The target is a DUF1330 domain-containing protein from Alphaproteobacteria, with this sequence: MAAYIIAQIDVTDLEGYKKYASQTVAIAESFGGKCLVKAGASEQIEGAGPDRHVVIEMPDVATAKAFYNSDVYRAILPIALKNSNRDLVIVEGV

The starting binder is an antibody Fv, with these chains: VH: QVQLVQSGAEVKKPGSSVKVSCKASGGNFEDYTVHWVRQAPGQGLEWIGRIYPLIGLTNYNQKFKGRATITADKSTSTAYMELSSLRSEDTAVYYCARRYFIEDKLEEYWGQGTLVTVSS VL: QIQLTQSPSSLSASVGDRVTITCSASSSVILLYWYQQKPGKAPKAWIYYADKLASGVPSRFSGSGSGTDYTLTISSLQPEDFATYYCQQIDLYTSTFGGGTKVEIK

Predicted structure:
């Protein structure tokens, strides 16, 4: 079953964050992932939340975990954590 | 405590194949990448490839594509590297290595090495 | 695949000397490691992510660099530091090692 990495991101330093963000799609694709949403225009319909969203489709939950724990992703993850406040979840699809 | 134990030394003839095993203990086998590296006598380190055991995804050094096959058996916590069509220049010590993350700290463990000698 | 060129290939130095080893990549690398290897032993991770010391590595070691050019520095060489040092890059699909730098006692 496909899985989805869903991130909601409050970017605190955009120039810094871009150094991370410019690399993420290539890394995800190397695991068979597909980026469906990357900072697309959004409209807040209910509640409150950050204005940047990322959705990456992965072949399954195991692959999403392998991606997150990979050497190449872990090398750039600190850049994301330094330059944003974000929530990231792995969700199993239907 | 993580340990990597490799299979014993082998002597092989040119044209044959070798399969080296790397059994992990004392850790979560599935969560760690396994890398295979070799070192010919008196020479430097050479990366052969890697496997992500949880998903079976492999990547190979272009030099070994078509000859090297890396696999993992999650039920026995063992990774394997098979090299086919052996030549004398394949004589080397073959190592498995694993990277392990605790928070943002890297720990890396190496097997003891397996000498493969290719001679007629 | 990315080629890594280490320089020098070998060096002789005295205890107390400052030693600098370089690793140059044919194109920008994502991840750069340094290893120490002594004869007859498996390599040990020494510096990871270009500048972070592995557990148990003395503070006289440091790493720096980004993009294509990286260095390992020993501020005051000690007898136990005589070894061969390798750089390794890891990218999305492959990895390569540098040719190594042998550090010998003068």
């Amino acid at each position: 079953m496909a899985a989805y990495i869903i991130a909601q991101i409050d970017v605190t330093d955009l120039e810094g964050y871009k150094k991370y963000a410019s690399q993420t799609v290539a890394i995800a694709e190397s695991f068979g992932g597909k980026c469906l949403v990357k900072a697309g225009a959004s409209e807040q319909i209910e509640g409150a939340g950050p204005d940047r969203h990322v959705v990456i489709e992965m072949p399954d939950v195991a692959t999403a975990k392998a991606f997150y724990n990979s050497d190449v992703y872990r090398a750039i993850l600190p850049i994301a954590l330094k330059n944003s406040n974000r929530d990231l979840v792995i969700v199993e699809g239907v | 405590q993580v340990q990597l134990v490799q299979s014993g030394a082998e002597v092989k003839k040119p044209g044959s194949s070798v399969k080296v095993s790397c059994k992990a203990s004392g850790g979560n086998f599935e969560d760690y990448t396994v890398h295979w590296v070799r070192q010919a006598p008196g020479q430097g380190l050479e990366w052969i490839g890697r496997i992500y055991p949880l998903i079976g995804l492999t990547n190979y050094n272009q030099k070994f594509k078509g000859r090297a096959t890396i696999t993992a058996d999650k039920s026995t916590s063992t990774a394997y590297m098979e090299l086919s069509s052996l030549r004398s220049e394949d004589t080397a010590v073959y190592y498995c290595a694993r990277r392990y993350f605790i928070e943002d700290k890297l720990e890396e463990y190496w097997g003891q090495g397996t000498l493969v000698t290719v001679s007629s | 695949q990315i080629q890594l060129t280490q320089s020098p290939s070998s060096l002789s130095a005295s205890v107390g000397d400052r030693v600098t080893i370089t690793c140059s990549a044919s194109s920008s690398v994502i991840l750069l490691y340094w290893y120490q290897q002594k004869p007859g032993k498996a390599p040990k991770a020494w510096i990871y992510y270009a500048d972070k010391l592995a557990s148990g590595v003395p503070s006289r070691f440091s790493g720096s660099g980004s993009g294509t050019d990286y260095t390992l520095t020993i501020s005051s060489l000690q007898p136990e530091d005589f070894a061969t040092y390798y750089c390794q890059q890891i990218d999305l699909y492959t990895s390569t090692f540098g040719g190594g730098t042998k550090v010998e006692i003068k």

The site is mostly helical and takes in two stretches of the target, Q23 to F31 and A62 to I76. It mixes nonpolar side chains, including I27, F31, V72 and several alanines, with polar N69 and S70 and charged D71 and R74. Binder residues are marked VH or VL and numbered sequentially along each chain. All the structures and binding effects described here are computed predictions, not laboratory measurements.

In the starting design, CDR-H2 places VH Y52 and L57 against target F31, and VH L54 and I55 around target A62. In CDR-H3, VH R99 forms a salt bridge with target D71, while VH F101 and E103 engage target R74, the latter through a backbone hydrogen bond. VL L31 and Y49 meet target A75, VL L92 covers target A26, I27 and V72, and VL Y93 rests on target S30.

Trial 1 makes VH I55L, and in this variant predicted binding is far weaker than in the starting design. The isoleucine sits against target A62, T63 and A66, whereas with leucine the Fv cannot be placed reliably on the target. The two side chains have the same size and similar hydrophobicity, so the likely difference is shape: isoleucine branches nearer the backbone, which may suit this patch of small residues. VH I55 stays.

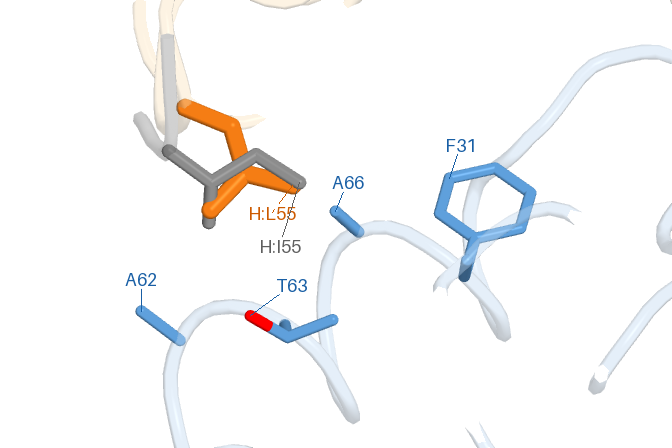
VH I55L is shown beside target F31, A62, T63 and A66, with the old side chain gray, the new one orange and the target residues blue. Dashes in these pictures mark polar contacts in a single prediction; a bond that most other predictions lack is treated as absent in the text.

Trial 2 combines VH Y52T, VH F101R and VL L31Y, and the modelled effect is a large reduction in target engagement. Originally VH Y52 touches target F31 and S70, VH F101 touches target R74, and VL L31 touches target A75. The variant has no dependable bound structure. A lost ring, a positive charge near target R74 and added bulk near target A75 are all plausible causes, but the trial cannot separate them. None is kept.

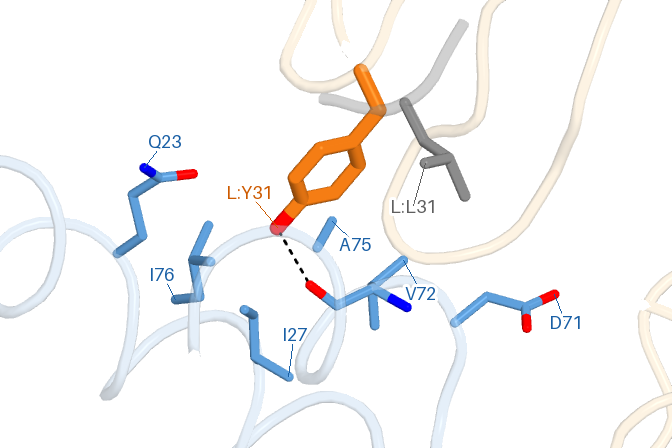
VL L31Y is shown with target I27, D71, V72 and A75.

Trial 3 introduces VL Y49D in CDR-L2, and as a result predicted affinity is about unchanged. The tyrosine lies against target A75, which the shorter aspartate only grazes, while VL L31 picks up a contact with target V72. The ring thus seems dispensable in this setting, but removing it brings no clear gain, and the starting design stands.

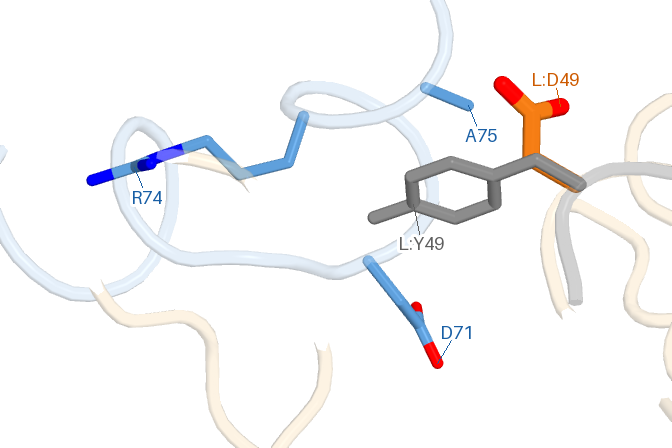
VL Y49D is shown with target D71, R74 and A75.

Trial 4 tests VH F101H in CDR-H3, and in its presence modelled binding appears enhanced. Histidine lies against target R74 as phenylalanine does, and VL L31 gains a contact with target V72. That added contact also arises in trial 3 without benefit, so it is unlikely to be the whole explanation. Histidine keeps a flat ring but can also form hydrogen bonds, which may better suit the polar surroundings of target R74. This variant becomes the best design so far.

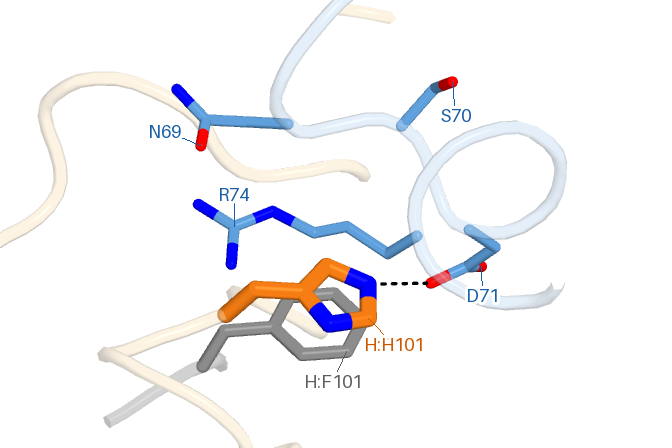
VH F101H is shown with target N69, S70, D71 and R74.

What is modelled in trial 5 is VL L31S in CDR-L1, and it appears to strengthen binding. The leucine at this stage contacts target D71, V72 and A75, while serine merely brushes A75. Nearby, VL I90 comes against target D71 and VL L92 loses touch with target V72. One reading is that a smaller side chain lets the light chain settle more comfortably, although the contacts alone do not establish this. VL S31 is carried forward with VH H101.

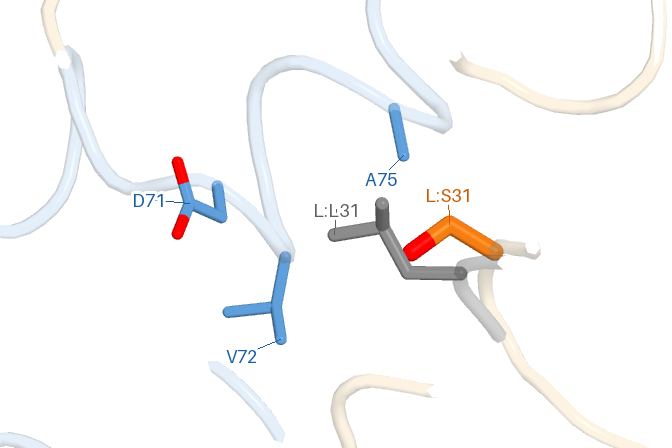
VL L31S is shown with target D71, V72 and A75.

If VL I30M is made next door, as in trial 6, predicted binding stays about level with the best design so far. Isoleucine contacts target V72, and the longer methionine reaches target I27 as well. The wider reach brings no evident reward, perhaps because a flexible side chain costs more to hold in place. VL I30 is retained.

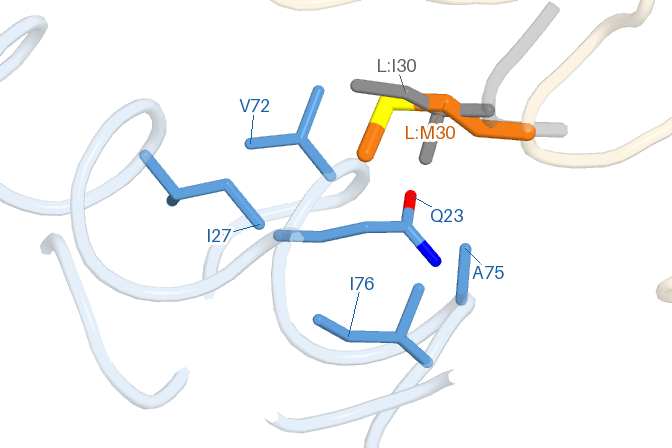
VL I30M is shown with target Q23, I27, V72, A75 and I76.

Trial 7 joins VH L57I, VL Y49R and VL I90M, and in this variant the computed association is far weaker than in the best design so far. VH L57 rests on target F31, but isoleucine there finds no lasting contact. VL Y49, by now against target R74 and A75, gives way to an arginine against target A75 and P78. VL M90 keeps the contact with target D71. Uncovering target F31 or bringing a positive charge near target R74 could each do harm, though neither mutation is tested alone. The set is discarded.

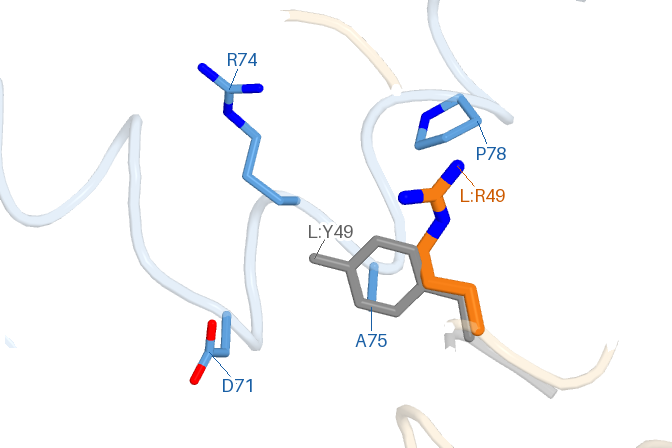
VL Y49R is shown with target D71, R74, A75 and P78.

Trial 8 makes VH H101R, and its predicted effect is to reduce target engagement. Histidine contacts target D71 and R74. Arginine still lies against target R74, but now places like charges close together. The backbone hydrogen bond from VH E103 to target R74 disappears, and a new contact between VH Y32 and target N69 evidently does not compensate. Repulsion is the natural inference, and VH H101 stays.

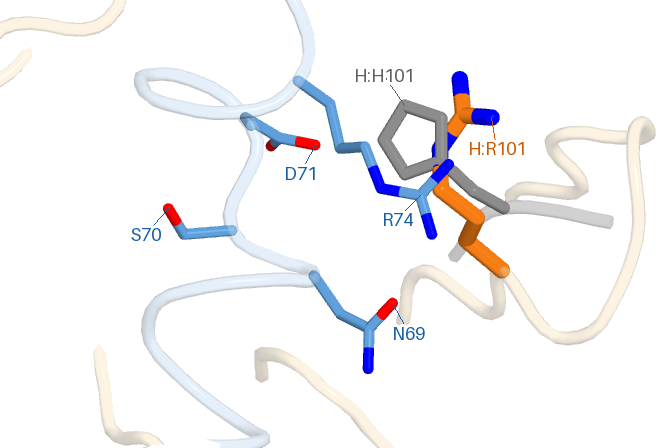
VH H101R is shown with target N69, S70, D71 and R74.

Trial 9 brings together VH Y52F, VH L57E and VL Y49N, and as a result much predicted affinity is lost. Beforehand, VH Y52 and L57 both lean on target F31, and VL Y49 on target R74 and A75. Afterwards the binding arrangement is too uncertain to read. A charged glutamate is a poor partner for the face of a phenyl ring, which makes VH L57E a reasonable suspect, but the other mutations may contribute. All are dropped.

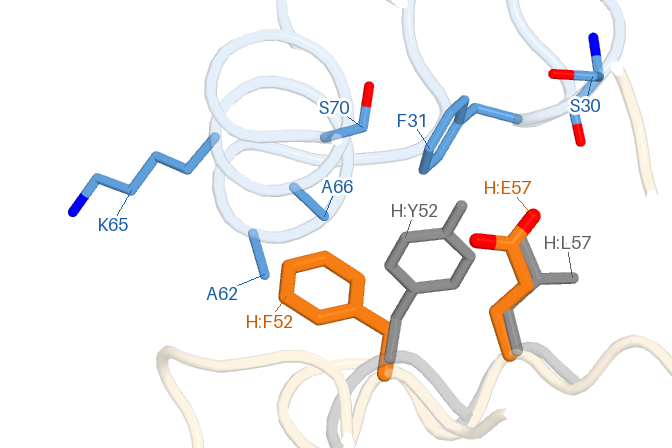
VH Y52F and VH L57E are shown near target S30, F31, A66 and S70, with the variant laid onto the earlier design's pose.

Trial 10 tests VH I55T, and in its presence modelled binding appears greatly diminished. Threonine keeps the contacts with target A62 and T63 but no longer reaches A66. New contacts form elsewhere, between VH Y52 and target S70, VH L54 and target K65, and VL L92 and target S30, without rescuing the design. Threonine branches like isoleucine but is smaller and polar. Taken with trial 1, this suggests that the position needs shape and nonpolar bulk together, and VH I55 remains.

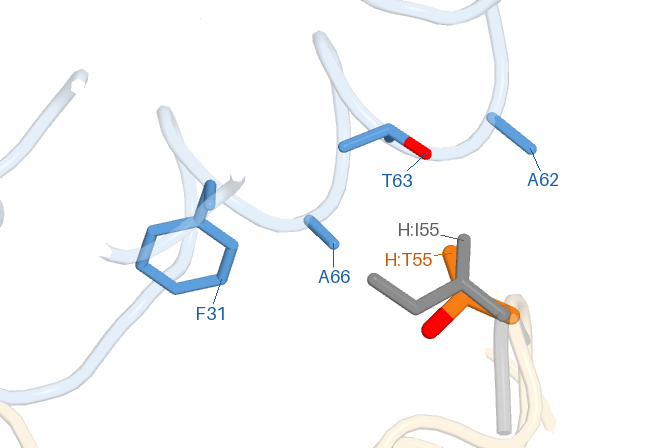
VH I55T is shown with target F31, A62, T63 and A66.

Trial 11 models VL I90R, VL L92N and VL Y93H, all in CDR-L3, and together they appear to impair binding severely. In the best design so far, VL I90 meets target D71, VL L92 meets target A26 and I27, and VL Y93 meets target S30. Arginine might be expected to pair with target D71, but no trustworthy complex emerges. Making the loop so much more polar may spoil its fit, although no single mutation can be blamed. None is adopted.

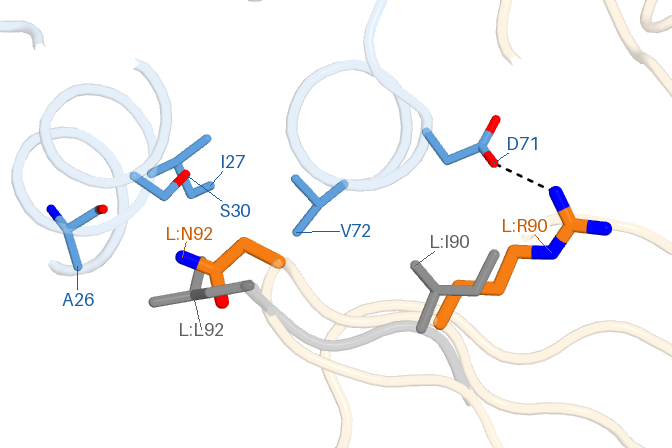
VL L92N and VL I90R are shown with target A26, I27, S30, D71 and V72.

If VH I55V, VH L57N and VL I30F are made together, as in trial 12, predicted binding falls sharply. The original residues cover, respectively, the target's A62, T63 and A66 patch, its F31 and its V72, and the variant has no reliable placement to compare. Trouble from the shorter valine would agree with the other substitutions at VH 55, but polar asparagine or bulky phenylalanine could equally be responsible. The best design so far is unchanged.

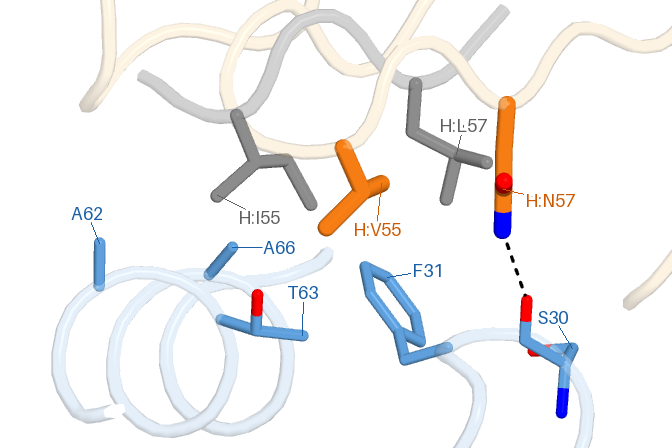
VH I55V and VH L57N are shown with target S30, F31, A62, T63 and A66.

Trial 13 makes VH D31T in CDR-H1, and in this variant computed binding is about as strong as in the best design so far. Both side chains lie against target N69. A small polar residue seems to serve here with or without a negative charge, and the aspartate is left in place.

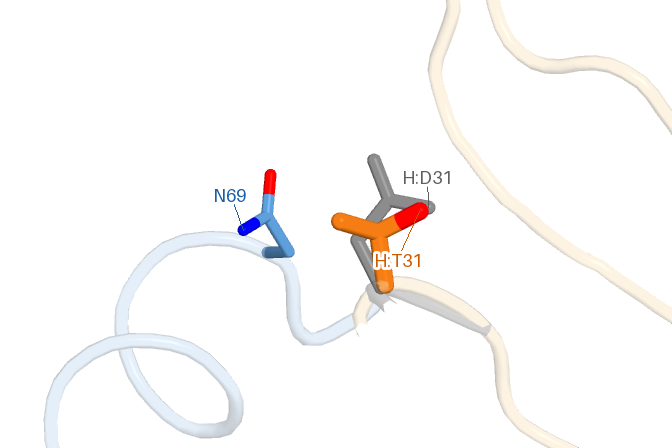
VH D31T is shown with target N69.

Trial 14 introduces VL L92E, and the modelled effect is poorer target engagement. Glutamate keeps leucine's contacts with target A26 and I27 and adds S30. Elsewhere VH T33 gains target D71 and VH Y52 gains target S70, while VL I30 loses target V72 and VL Y49 loses target R74. A carboxylate probably sits badly against the nonpolar pair, and the scattered changes suggest that the Fv shifts in response. The mutation is set aside.

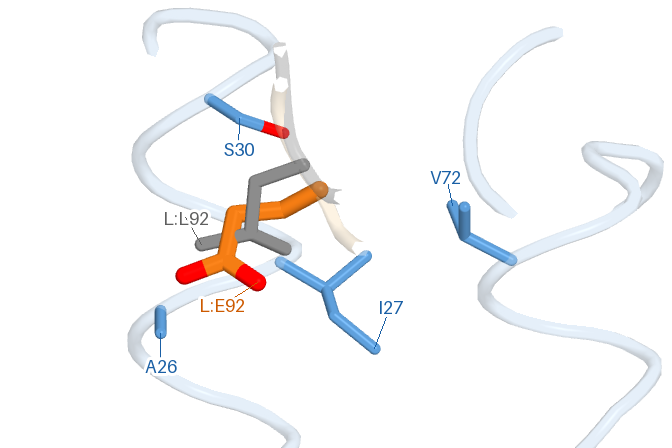
VL L92E is shown with target A26, I27, S30 and V72.

Trial 15 joins VH L54W, VH H101V and VL Y93H, and as a result predicted affinity drops steeply. In the best design so far, VH L54 touches target A62, VH H101 lies against target D71 and R74, and VL Y93 rests on target S30. The variant's position on the target is too uncertain to show new contacts. Tryptophan may crowd target A62, valine gives up the polar ring beside target R74, and histidine offers target S30 a smaller ring, but these effects cannot be told apart. None of the mutations is kept.

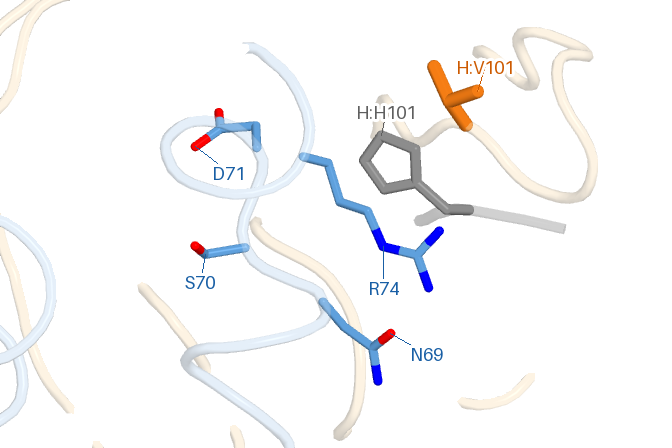
VH H101V is shown with target N69, S70, D71 and R74.

Trial 16 combines VH E103D, VL Y33F and VL L92P, and in their presence modelled binding appears enhanced. VH D103 preserves the backbone hydrogen bond to target R74, VL F33 skims target D71 as the tyrosine does, and VL P92 still covers target A26 and I27. The new contacts lie elsewhere: VL I30 with target I27, VL Y49 with target D71, and VL I90 with target V72. Proline is uncharged and restricts the backbone, so it may help seat the light chain, but the credit belongs to the mutations as a set. All are kept.

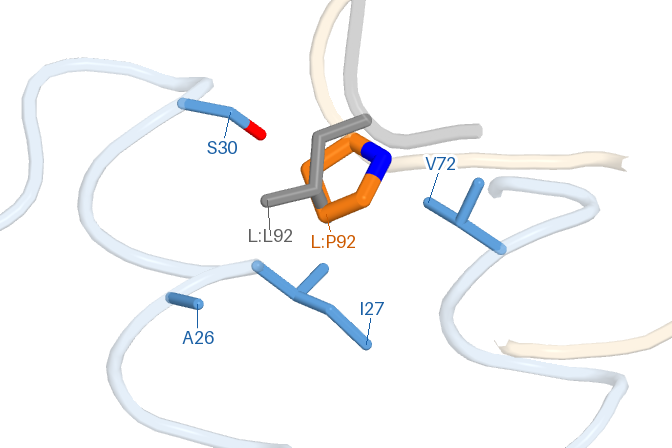
VL L92P is shown with target A26, I27, S30 and V72.

The best design overall is that of trial 16, which carries VH F101H and E103D together with VL L31S, Y33F and L92P. It is predicted to bind far better than the starting design, and its interface is modelled with confidence. Its chains are: VH: QVQLVQSGAEVKKPGSSVKVSCKASGGNFEDYTVHWVRQAPGQGLEWIGRIYPLIGLTNYNQKFKGRATITADKSTSTAYMELSSLRSEDTAVYYCARRYHIDDKLEEYWGQGTLVTVSS VL: QIQLTQSPSSLSASVGDRVTITCSASSSVISLFWYQQKPGKAPKAWIYYADKLASGVPSRFSGSGSGTDYTLTISSLQPEDFATYYCQQIDPYTSTFGGGTKVEIK

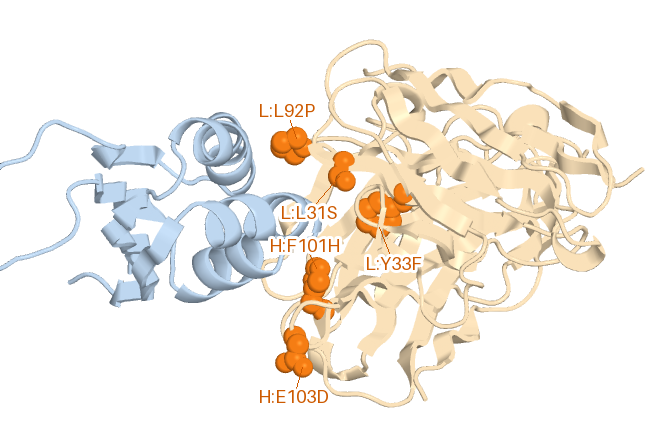
The whole final complex is shown with the target pale blue, the binder pale orange and the side chains that differ from the start as orange spheres.

Against this target, the predictions favor nonpolar contacts on either side of a polar centre. On one side, VH I55 fits against target F31, A62, T63 and A66, supported by VH L54 on target A62 and by VH Y52 and L57 on target F31. The evidence is clearest for the isoleucine, since either leucine or threonine alone is very costly there. Its neighbours are changed only in combinations, so their individual needs are less certain.

In the centre, the favored design pairs VH R99 with target D71, a salt bridge that no trial tests, and keeps a backbone hydrogen bond between VH D103 and target R74. Histidine is the preferred residue at VH 101, where it lies against target R74 and, in the final model, hydrogen bonds to the backbone of target N69. A small polar residue at VH 31 also meets target N69. On the other side, the predictions favor nonpolar side chains at VL 30, 90 and 92 over target A26, I27 and V72, a small serine at VL 31, and the retained VL Y93 on target S30. They argue against reshaping VH I55, placing a positive charge beside target R74, or setting a negative one against target A26 and I27, and, more tentatively, against polar replacements for the residues that cover target F31.